Residue substitutions in a minibinder against a metal/formaldehyde-sensitive transcriptional repressor

The target was a metal/formaldehyde-sensitive transcriptional repressor from Pseudomonadota.

Target sequence: MAHAVAEKQKLLNRVRRLRGQVDAIERALIADESCGDVMRIVTATRGAINGIMAEVVNGHIQAHMVDANRTPTEAERNAALELVDVLHTYIK

Starting binder sequence: MSDLEEFVEKIEELASAVRANYRERRELARASGEEVDEEDDEEYADEAERRIKRAGSRLYRARREAEQ

The predicted pose of the binder on its target:
């Protein structure tokens, strides 16, 4: 229970940070900031949403597909890493 | 539901998320007036699904072997 609550709170904090980044894009446009400055904020925002997706995917795997109470074997670690890599490749 | 069937369901959820992601990106491109190659998009999504299922199956087997 405490682990699930802490994981949820961590994701919520990431979402709140993302909201601030979106607000920063709006403010930059209103202030007529340079295209380069706007692109920099947008690039960081894209990275933030990608990070949220990675955490959601990792949470799904950890909650449902691995044994959290045991140190994984090399075979398990390699298979889990391959799964994460495939998902990272195809979700952009 | 057996342990295998439950694991397969979780693999399917990941595959479904990937397919949905590509469908949404293609719909956004179409709405903006870009040409969309439906055949290439479906082929790419099918490849992703196959790779996800293969990697998930490897994880299941490795987990079962570790539990022995």
């Amino acid at each position: 229970m405490a682990h699930a609550v802490a994981e949820k709170q961590k994701l919520l904090n990431r979402v709140r940070r993302l909201r601030g980044q979106v607000d920063a894009i709006e403010r930059a446009l209103i202030a007529d900031e340079s295209c380069g400055d706007v692109m920099r904020i947008v690039t960081a925002t894209r990275g933030a949403i990608n990070g949220i997706m990675a955490e959601v995917v990792n949470g799904h795997i950890q909650a449902h597909m691995v044994d959290a109470n045991r140190t994984p074997t090399e075979a398990e670690r390699n298979a889990a890493l391959e799964l994460v890599d495939v998902l990272h490749t195809y979700i952009k | 539901m057996s342990d295998l069937e439950e694991f397969v369901e979780k693999i399917e959820e990941l595959a479904s998320a990937v397919r949905a992601n590509y469908r949404e990106r293609r719909e956004l491109a179409r709405a903006s007036g870009e040409e969309v190659d439906e055949e290439d998009d479906e082929e790419y999504a099918d490849e992703a699904e196959r790779r996800i299922k293969r990697a998930g199956s490897r994880l299941y087997r490795a987990r079962r072997e570790a539990e022995q």

All structures and binding effects described here were computed, and none was measured experimentally.

Step 1. Methionine in place of Glu47 and isoleucine in place of Arg51, both in the binder's second helix, left predicted affinity essentially unchanged. Each original side chain had hydrogen-bonded to target Tyr90. Met47 only grazed that residue, whereas Ile51 preserved the packing against target Val86 and Tyr90. The hydrogen bonds therefore appeared dispensable, perhaps because nonpolar contact remained. The starting design stayed the incumbent.

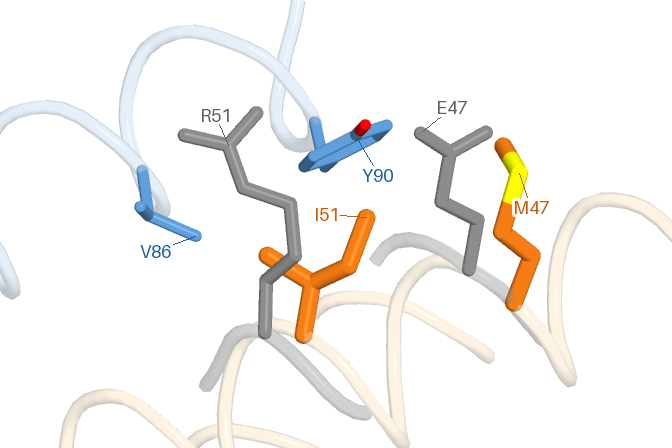
Isoleucine in place of Arg51 and methionine in place of Glu47 near target Val86 and Tyr90, with old side chains gray, new ones orange and target residues blue. These views use one predicted model apiece and draw its polar contacts as dashes; the text follows the consensus of the predictions, so the two can differ.

Step 2. Glutamine in place of Ala20 and glutamate in place of Tyr44 were together predicted to be advantageous. Position 20, in the first helix, had no persistent target contact in either form, and Glu44 lay against target Tyr90 as the tyrosine had. Elsewhere, binder Val18 reached target Leu87, while binder Glu47 lost its hydrogen bond to Tyr90. These contacts offered no clear explanation for the gain. The variant became the incumbent.

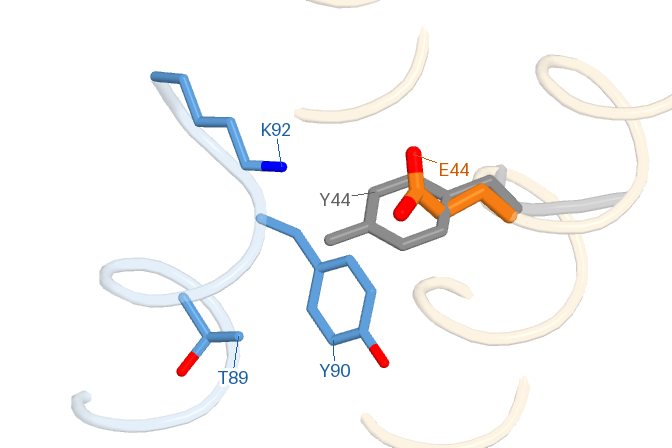
Glutamate in place of Tyr44, with target Thr89, Tyr90 and Lys92.

Step 3. With phenylalanine in place of Leu14 and glycine in place of Ala17, predicted binding was much weaker. Leu14, in the first helix, had rested on target His60, Leu83 and Leu87. The binder shifted, bringing Phe14 against target Asn50, Met53, Leu87 and Ile91 and pulling binder Lys10 from target His60 and His64. Gly17 lost the alanine's marginal contact with Ile91. The bulky ring may have fitted poorly, or glycine may have destabilized the helix. Neither substitution was kept.

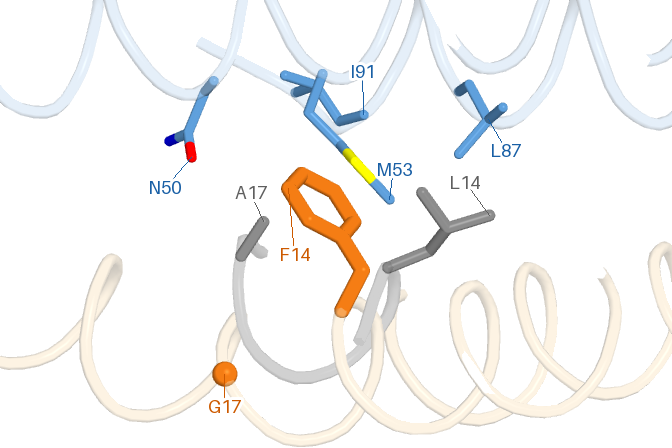
Phenylalanine in place of Leu14 and glycine in place of Ala17 near target Asn50, Met53, Leu87 and Ile91, with the old binder superimposed on the new pose.

Step 4. Phenylalanine in place of Leu14, now with isoleucine in place of Leu59, was predicted to be damaging. Phe14 exchanged target His60 for Val57 and Ile61, and binder Lys10 again lost its hydrogen bond to the His60 backbone. Ile59, in the second helix, left target Glu76 and reached Ala80 and Leu83. The recurrence of Phe14 in weaker variants suggested that its ring was a poor fit, although it was not tested alone. The incumbent was retained.

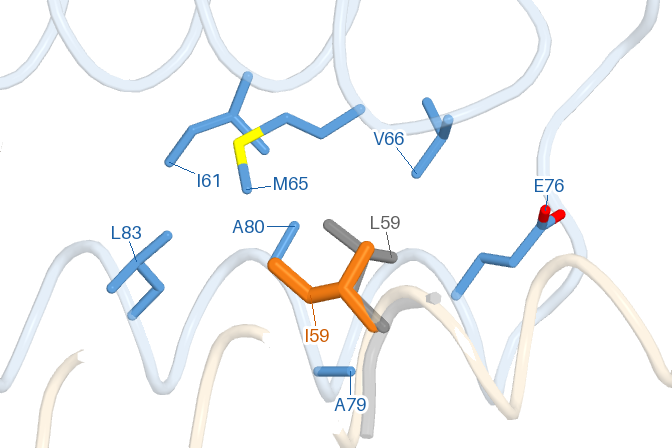
Isoleucine in place of Leu59, with target residues including Met65, Glu76, Ala79, Ala80 and Leu83.

Step 5. Lysine in place of Glu44 and tyrosine in place of Ala62 were predicted to be tolerated. Lys44 still lay against target Tyr90, suggesting little preference for either charge there. Tyr62 kept the alanine's contacts with target Ala75 and Glu76 and extended to Ala79. The site evidently had room for a ring, but the pair brought no net benefit and was not adopted.

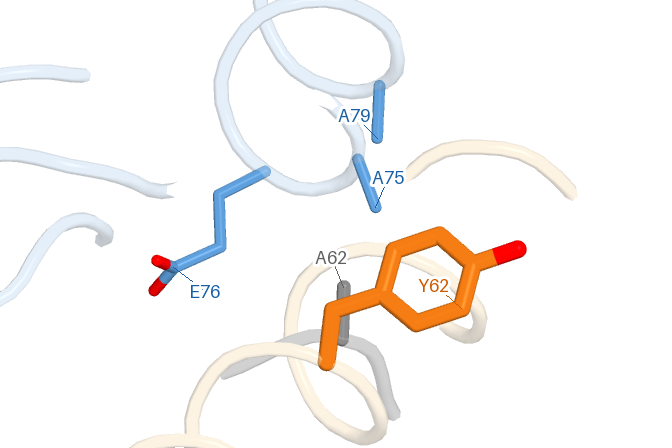
Tyrosine in place of Ala62, with target Ala75, Glu76 and Ala79.

Step 6. Predicted affinity increased with serine in place of Ala17 and aspartate in place of Glu24, both in the first helix. Ala17 had only brushed target Ile91, and Glu24 had lacked a stable partner. Ser17 now hydrogen-bonded to target Asn50, and Asp24 formed a salt bridge with target Arg46. The binder also repositioned, moving its Phe7 from target Met65 onto Val57, His60 and Ile61. Short polar side chains plausibly complemented this polar stretch of target helix, though their separate contributions were unresolved. Both entered the incumbent.

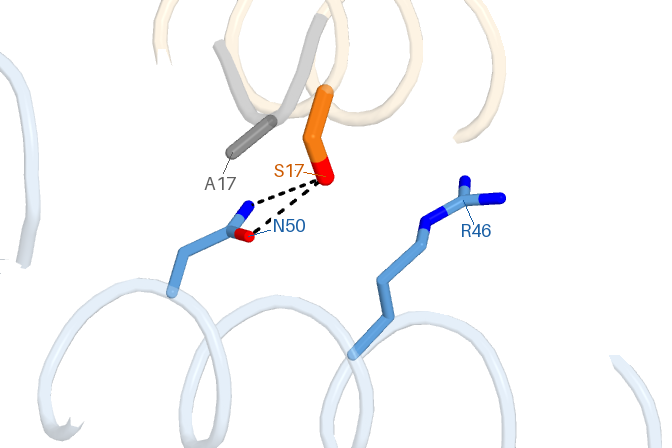
Serine in place of Ala17 near target Arg46 and Asn50, with the old binder superimposed on the new pose.

Step 7. Asparagine in place of Leu59 and valine in place of Ala62 caused a large decrease in predicted affinity. Leu59 had packed against target Ala79 and Ala80, whereas Asn59 hydrogen-bonded to their backbone and packed only against Ala79. Val62 touched the same residues as the alanine. The binder moved, and its Phe7 left target Val57, His60 and Ile61 for Met65. An amide may have been a poor match for the nonpolar surface at position 59, and valine's low helix propensity may also have mattered. Both were discarded.

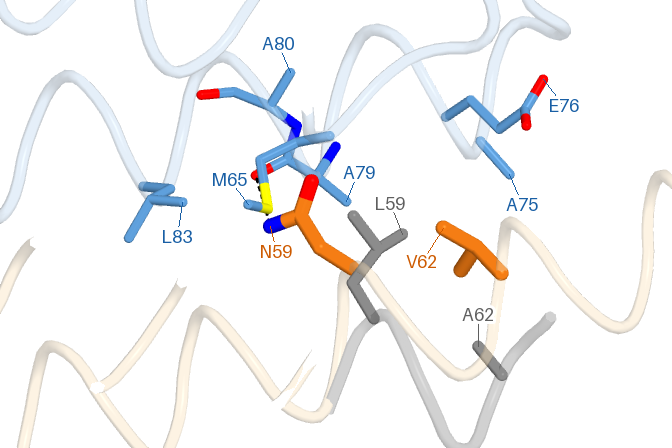
Asparagine in place of Leu59 and valine in place of Ala62 near target Ala75, Glu76, Ala79 and Ala80, with the old binder superimposed on the new pose.

Step 8. Leucine in place of Ala31 and valine in place of Arg63 had no appreciable effect on predicted binding. Position 31 remained without a lasting target contact. Near the end of the second helix, Val63 still touched target Glu76 but could not reproduce the arginine's hydrogen bond to the target His64 backbone, which apparently contributed little. The incumbent was unchanged.

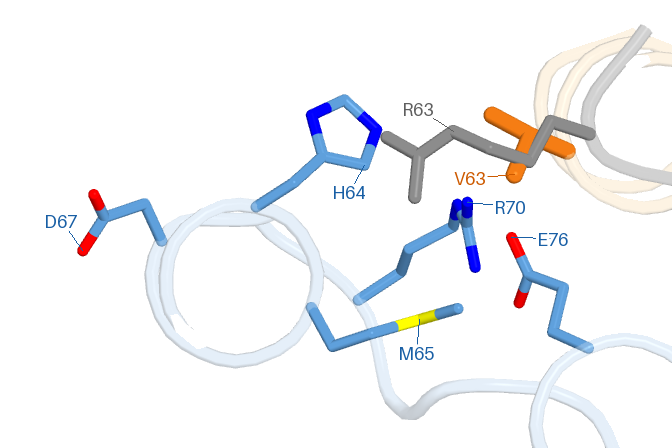
Valine in place of Arg63, with target His64, Met65, Asp67, Arg70 and Glu76.

Step 9. Glutamate in place of Asp3 and glutamate in place of Ser32, at opposite ends of the first helix, were predicted to be neutral. Position 3 did not engage the target. Ser32 had scarcely reached target Arg40, and Glu32 formed a salt bridge with it. Such a pairing at the edge of an interface may do little more than repay the cost of displacing water. Neither substitution was carried forward.

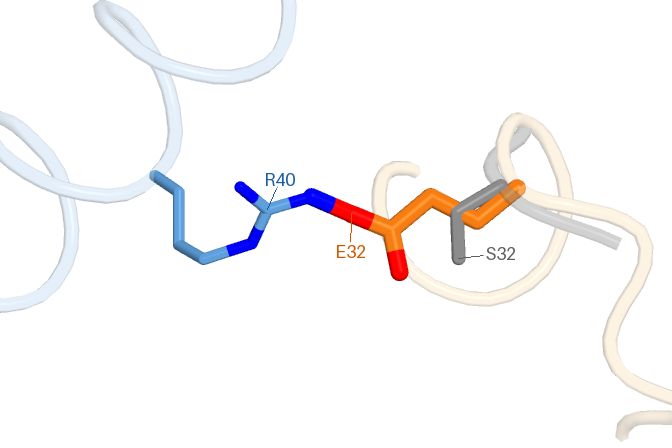
Glutamate in place of Ser32, with target Arg40.

Step 10. Predicted binding was stronger with tyrosine in place of Leu59 and valine in place of Arg63. Tyr59 retained the leucine's contacts with target Ala79 and Ala80 and extended to Ile61 and Leu83. Val63 gave up the hydrogen bond to target His64 and made only glancing contacts. Binder Ile11, Ile52 and Ala55 gained packing against target Val57, Ile91 and Val86, respectively. Because Val63 had been part of a neutral pair in step 8, fuller coverage of the hydrophobic patch by the ring was a plausible explanation, although Tyr59 was not tested alone. This variant became the incumbent.

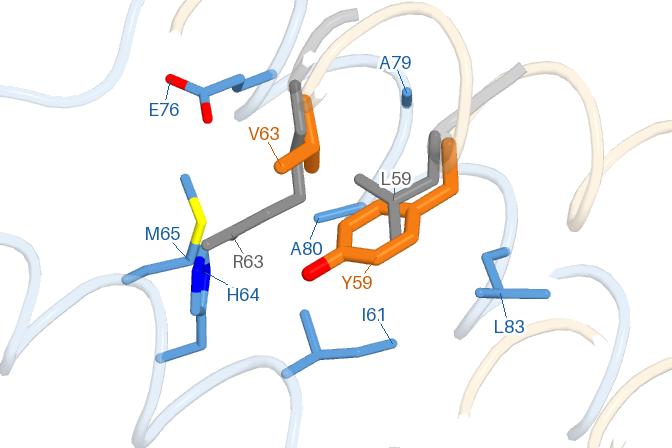
Tyrosine in place of Leu59 and valine in place of Arg63, with target residues including Ile61, His64, Ala79, Ala80 and Leu83.

Step 11. Leucine in place of Phe7 and serine in place of Asn21 decreased predicted affinity. Leu7 held target Val57 and His60 but no longer reached Ile61. Ser21 hydrogen-bonded to target Asn50, where the asparagine had bonded to target Arg46. Binder Lys10 also lost contact with target Met53. Either smaller side chain could have loosened the first helix from the target, and the incumbent was kept.

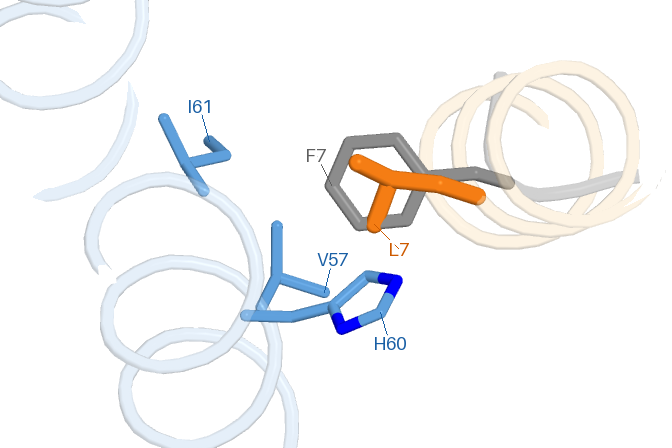
Leucine in place of Phe7, with target Val57, His60 and Ile61.

Step 12. Glutamate in place of Ser32, combined with proline in place of Glu38, was predicted to be tolerated. Glu32 packed against target Arg40 and formed the salt bridge, but also approached target Asp37, whose like charge may have offset the attraction. Position 38 made no sustained target contact and lay at the start of the second helix, where proline is often accommodated. The pair was not adopted.

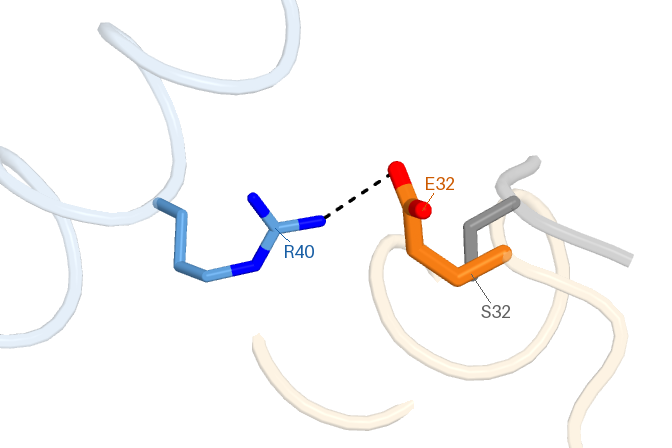
Glutamate in place of Ser32, beside target Arg40.

Step 13. Glutamate in place of Asp3 and glutamate in place of Ser32, applied to the current incumbent, again left predicted affinity about the same. Glu3 stayed clear of the target, while Glu32 paired with target Arg40 close to Asp37. The salt bridge seemed no more useful alongside Tyr59 than it had been earlier, and the incumbent stood.

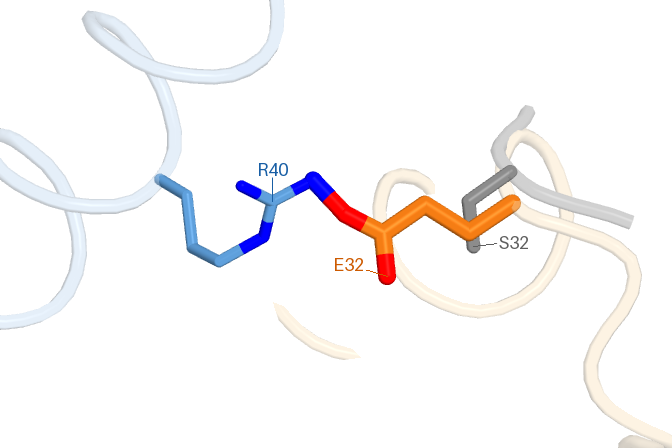
Glutamate in place of Ser32, shown with Arg40 of the target.

Step 14. Isoleucine in place of Leu14 and methionine in place of Ala62 were predicted to be severely damaging. Leu14 had packed against target Asn50, Met53 and Ile91, but Ile14 kept only Ile91. Binder Ser17 and Val18 lost their contacts with Asn50, and binder Lys10 left Met53. Met62 added contact with target Ala79, as the tolerated Tyr62 had in step 5. This suggested that isoleucine's branching close to the backbone disturbed the fit of the first helix, though a cost from Met62 could not be excluded. Both were rejected.

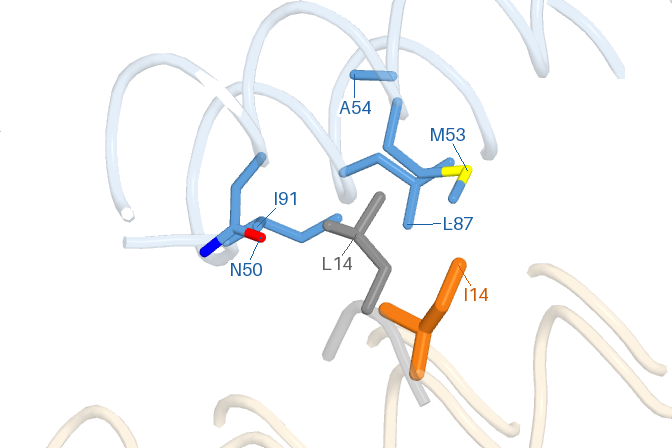
Isoleucine in place of Leu14, with target Asn50, Met53, Ala54, Leu87 and Ile91.

Step 15. Predicted binding was effectively unaltered by glutamate in place of Ser32 and arginine in place of Glu43. Glu32 again bridged to target Arg40 near the like-charged Asp37. Position 43, in the second helix, had no consistent target contact with either charge, which probably explained why the reversal was accommodated. The incumbent remained.

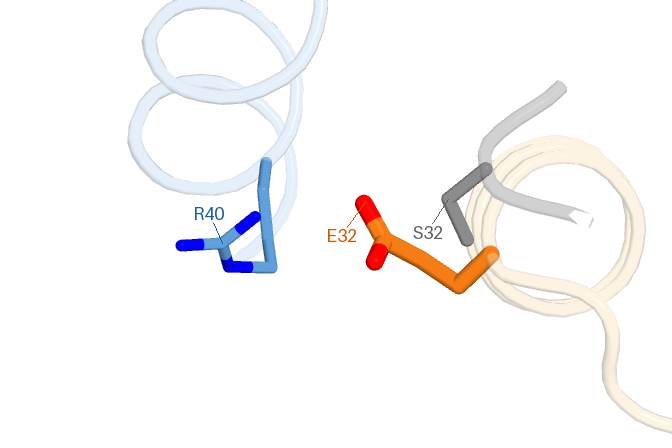
Glutamate in place of Ser32, next to target Arg40.

Step 16. Lysine in place of Arg19 and glutamate in place of Ser32 were predicted to be neutral. Neither basic residue at position 19 engaged the target. Glu32 bridged to target Arg40, this time without a close approach to Asp37, so repulsion alone seemed unlikely to explain its lack of benefit. Neither substitution was retained.

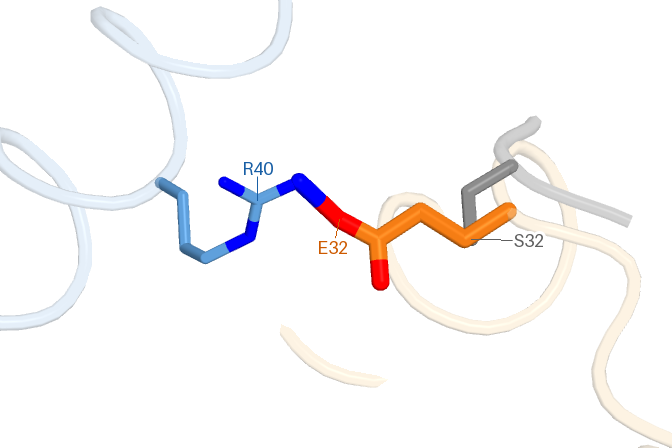
Glutamate in place of Ser32, together with target Arg40.

The best design overall was the incumbent from step 10, which differed from the start by Ser17, Gln20, Asp24, Glu44, Tyr59 and Val63. Its predicted binding was much stronger than that of the starting design, and its interface was modelled with confidence.

Final binder sequence: MSDLEEFVEKIEELASSVRQNYRDRRELARASGEEVDEEDDEEEADEAERRIKRAGSRYYRAVREAEQ

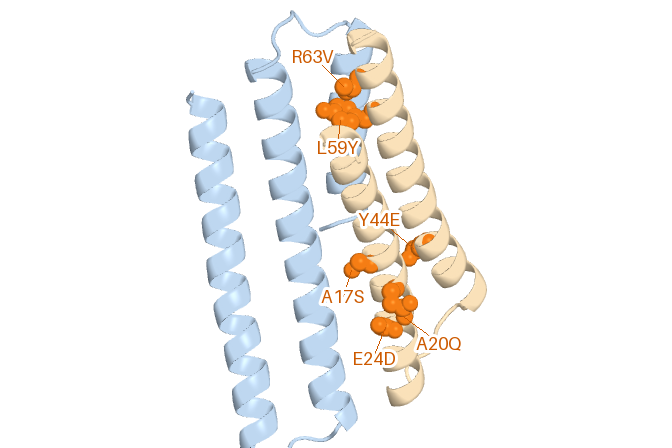
The final complex, with the target pale blue, the binder pale orange and side chains that differ from the start shown as orange spheres.

The predictions favored a hydrophobic core with well-fitted side chains: a large aromatic at binder position 59 over target Ile61, Ala79, Ala80 and Leu83, phenylalanine at 7 against target Val57, His60 and Ile61, and leucine at 14 against target Asn50, Met53 and Ile91. Binder Ile11, Val18, Ile52 and Ala55 completed this core but were not varied. Beside it, the favored designs carried short polar residues, with binder Ser17 bonded to target Asn50, and binder Asn21 and Asp24 to target Arg46.

Extra charge pairing with target Arg40 brought no predicted benefit, and the hydrogen bonds from binder positions 47 and 51 to target Tyr90 appeared replaceable. The predictions argued against phenylalanine or isoleucine at binder position 14, glycine at 17, asparagine or isoleucine at 59, valine or methionine at 62, and smaller residues at 7 and 21, with the caveat that each was examined only as part of a pair.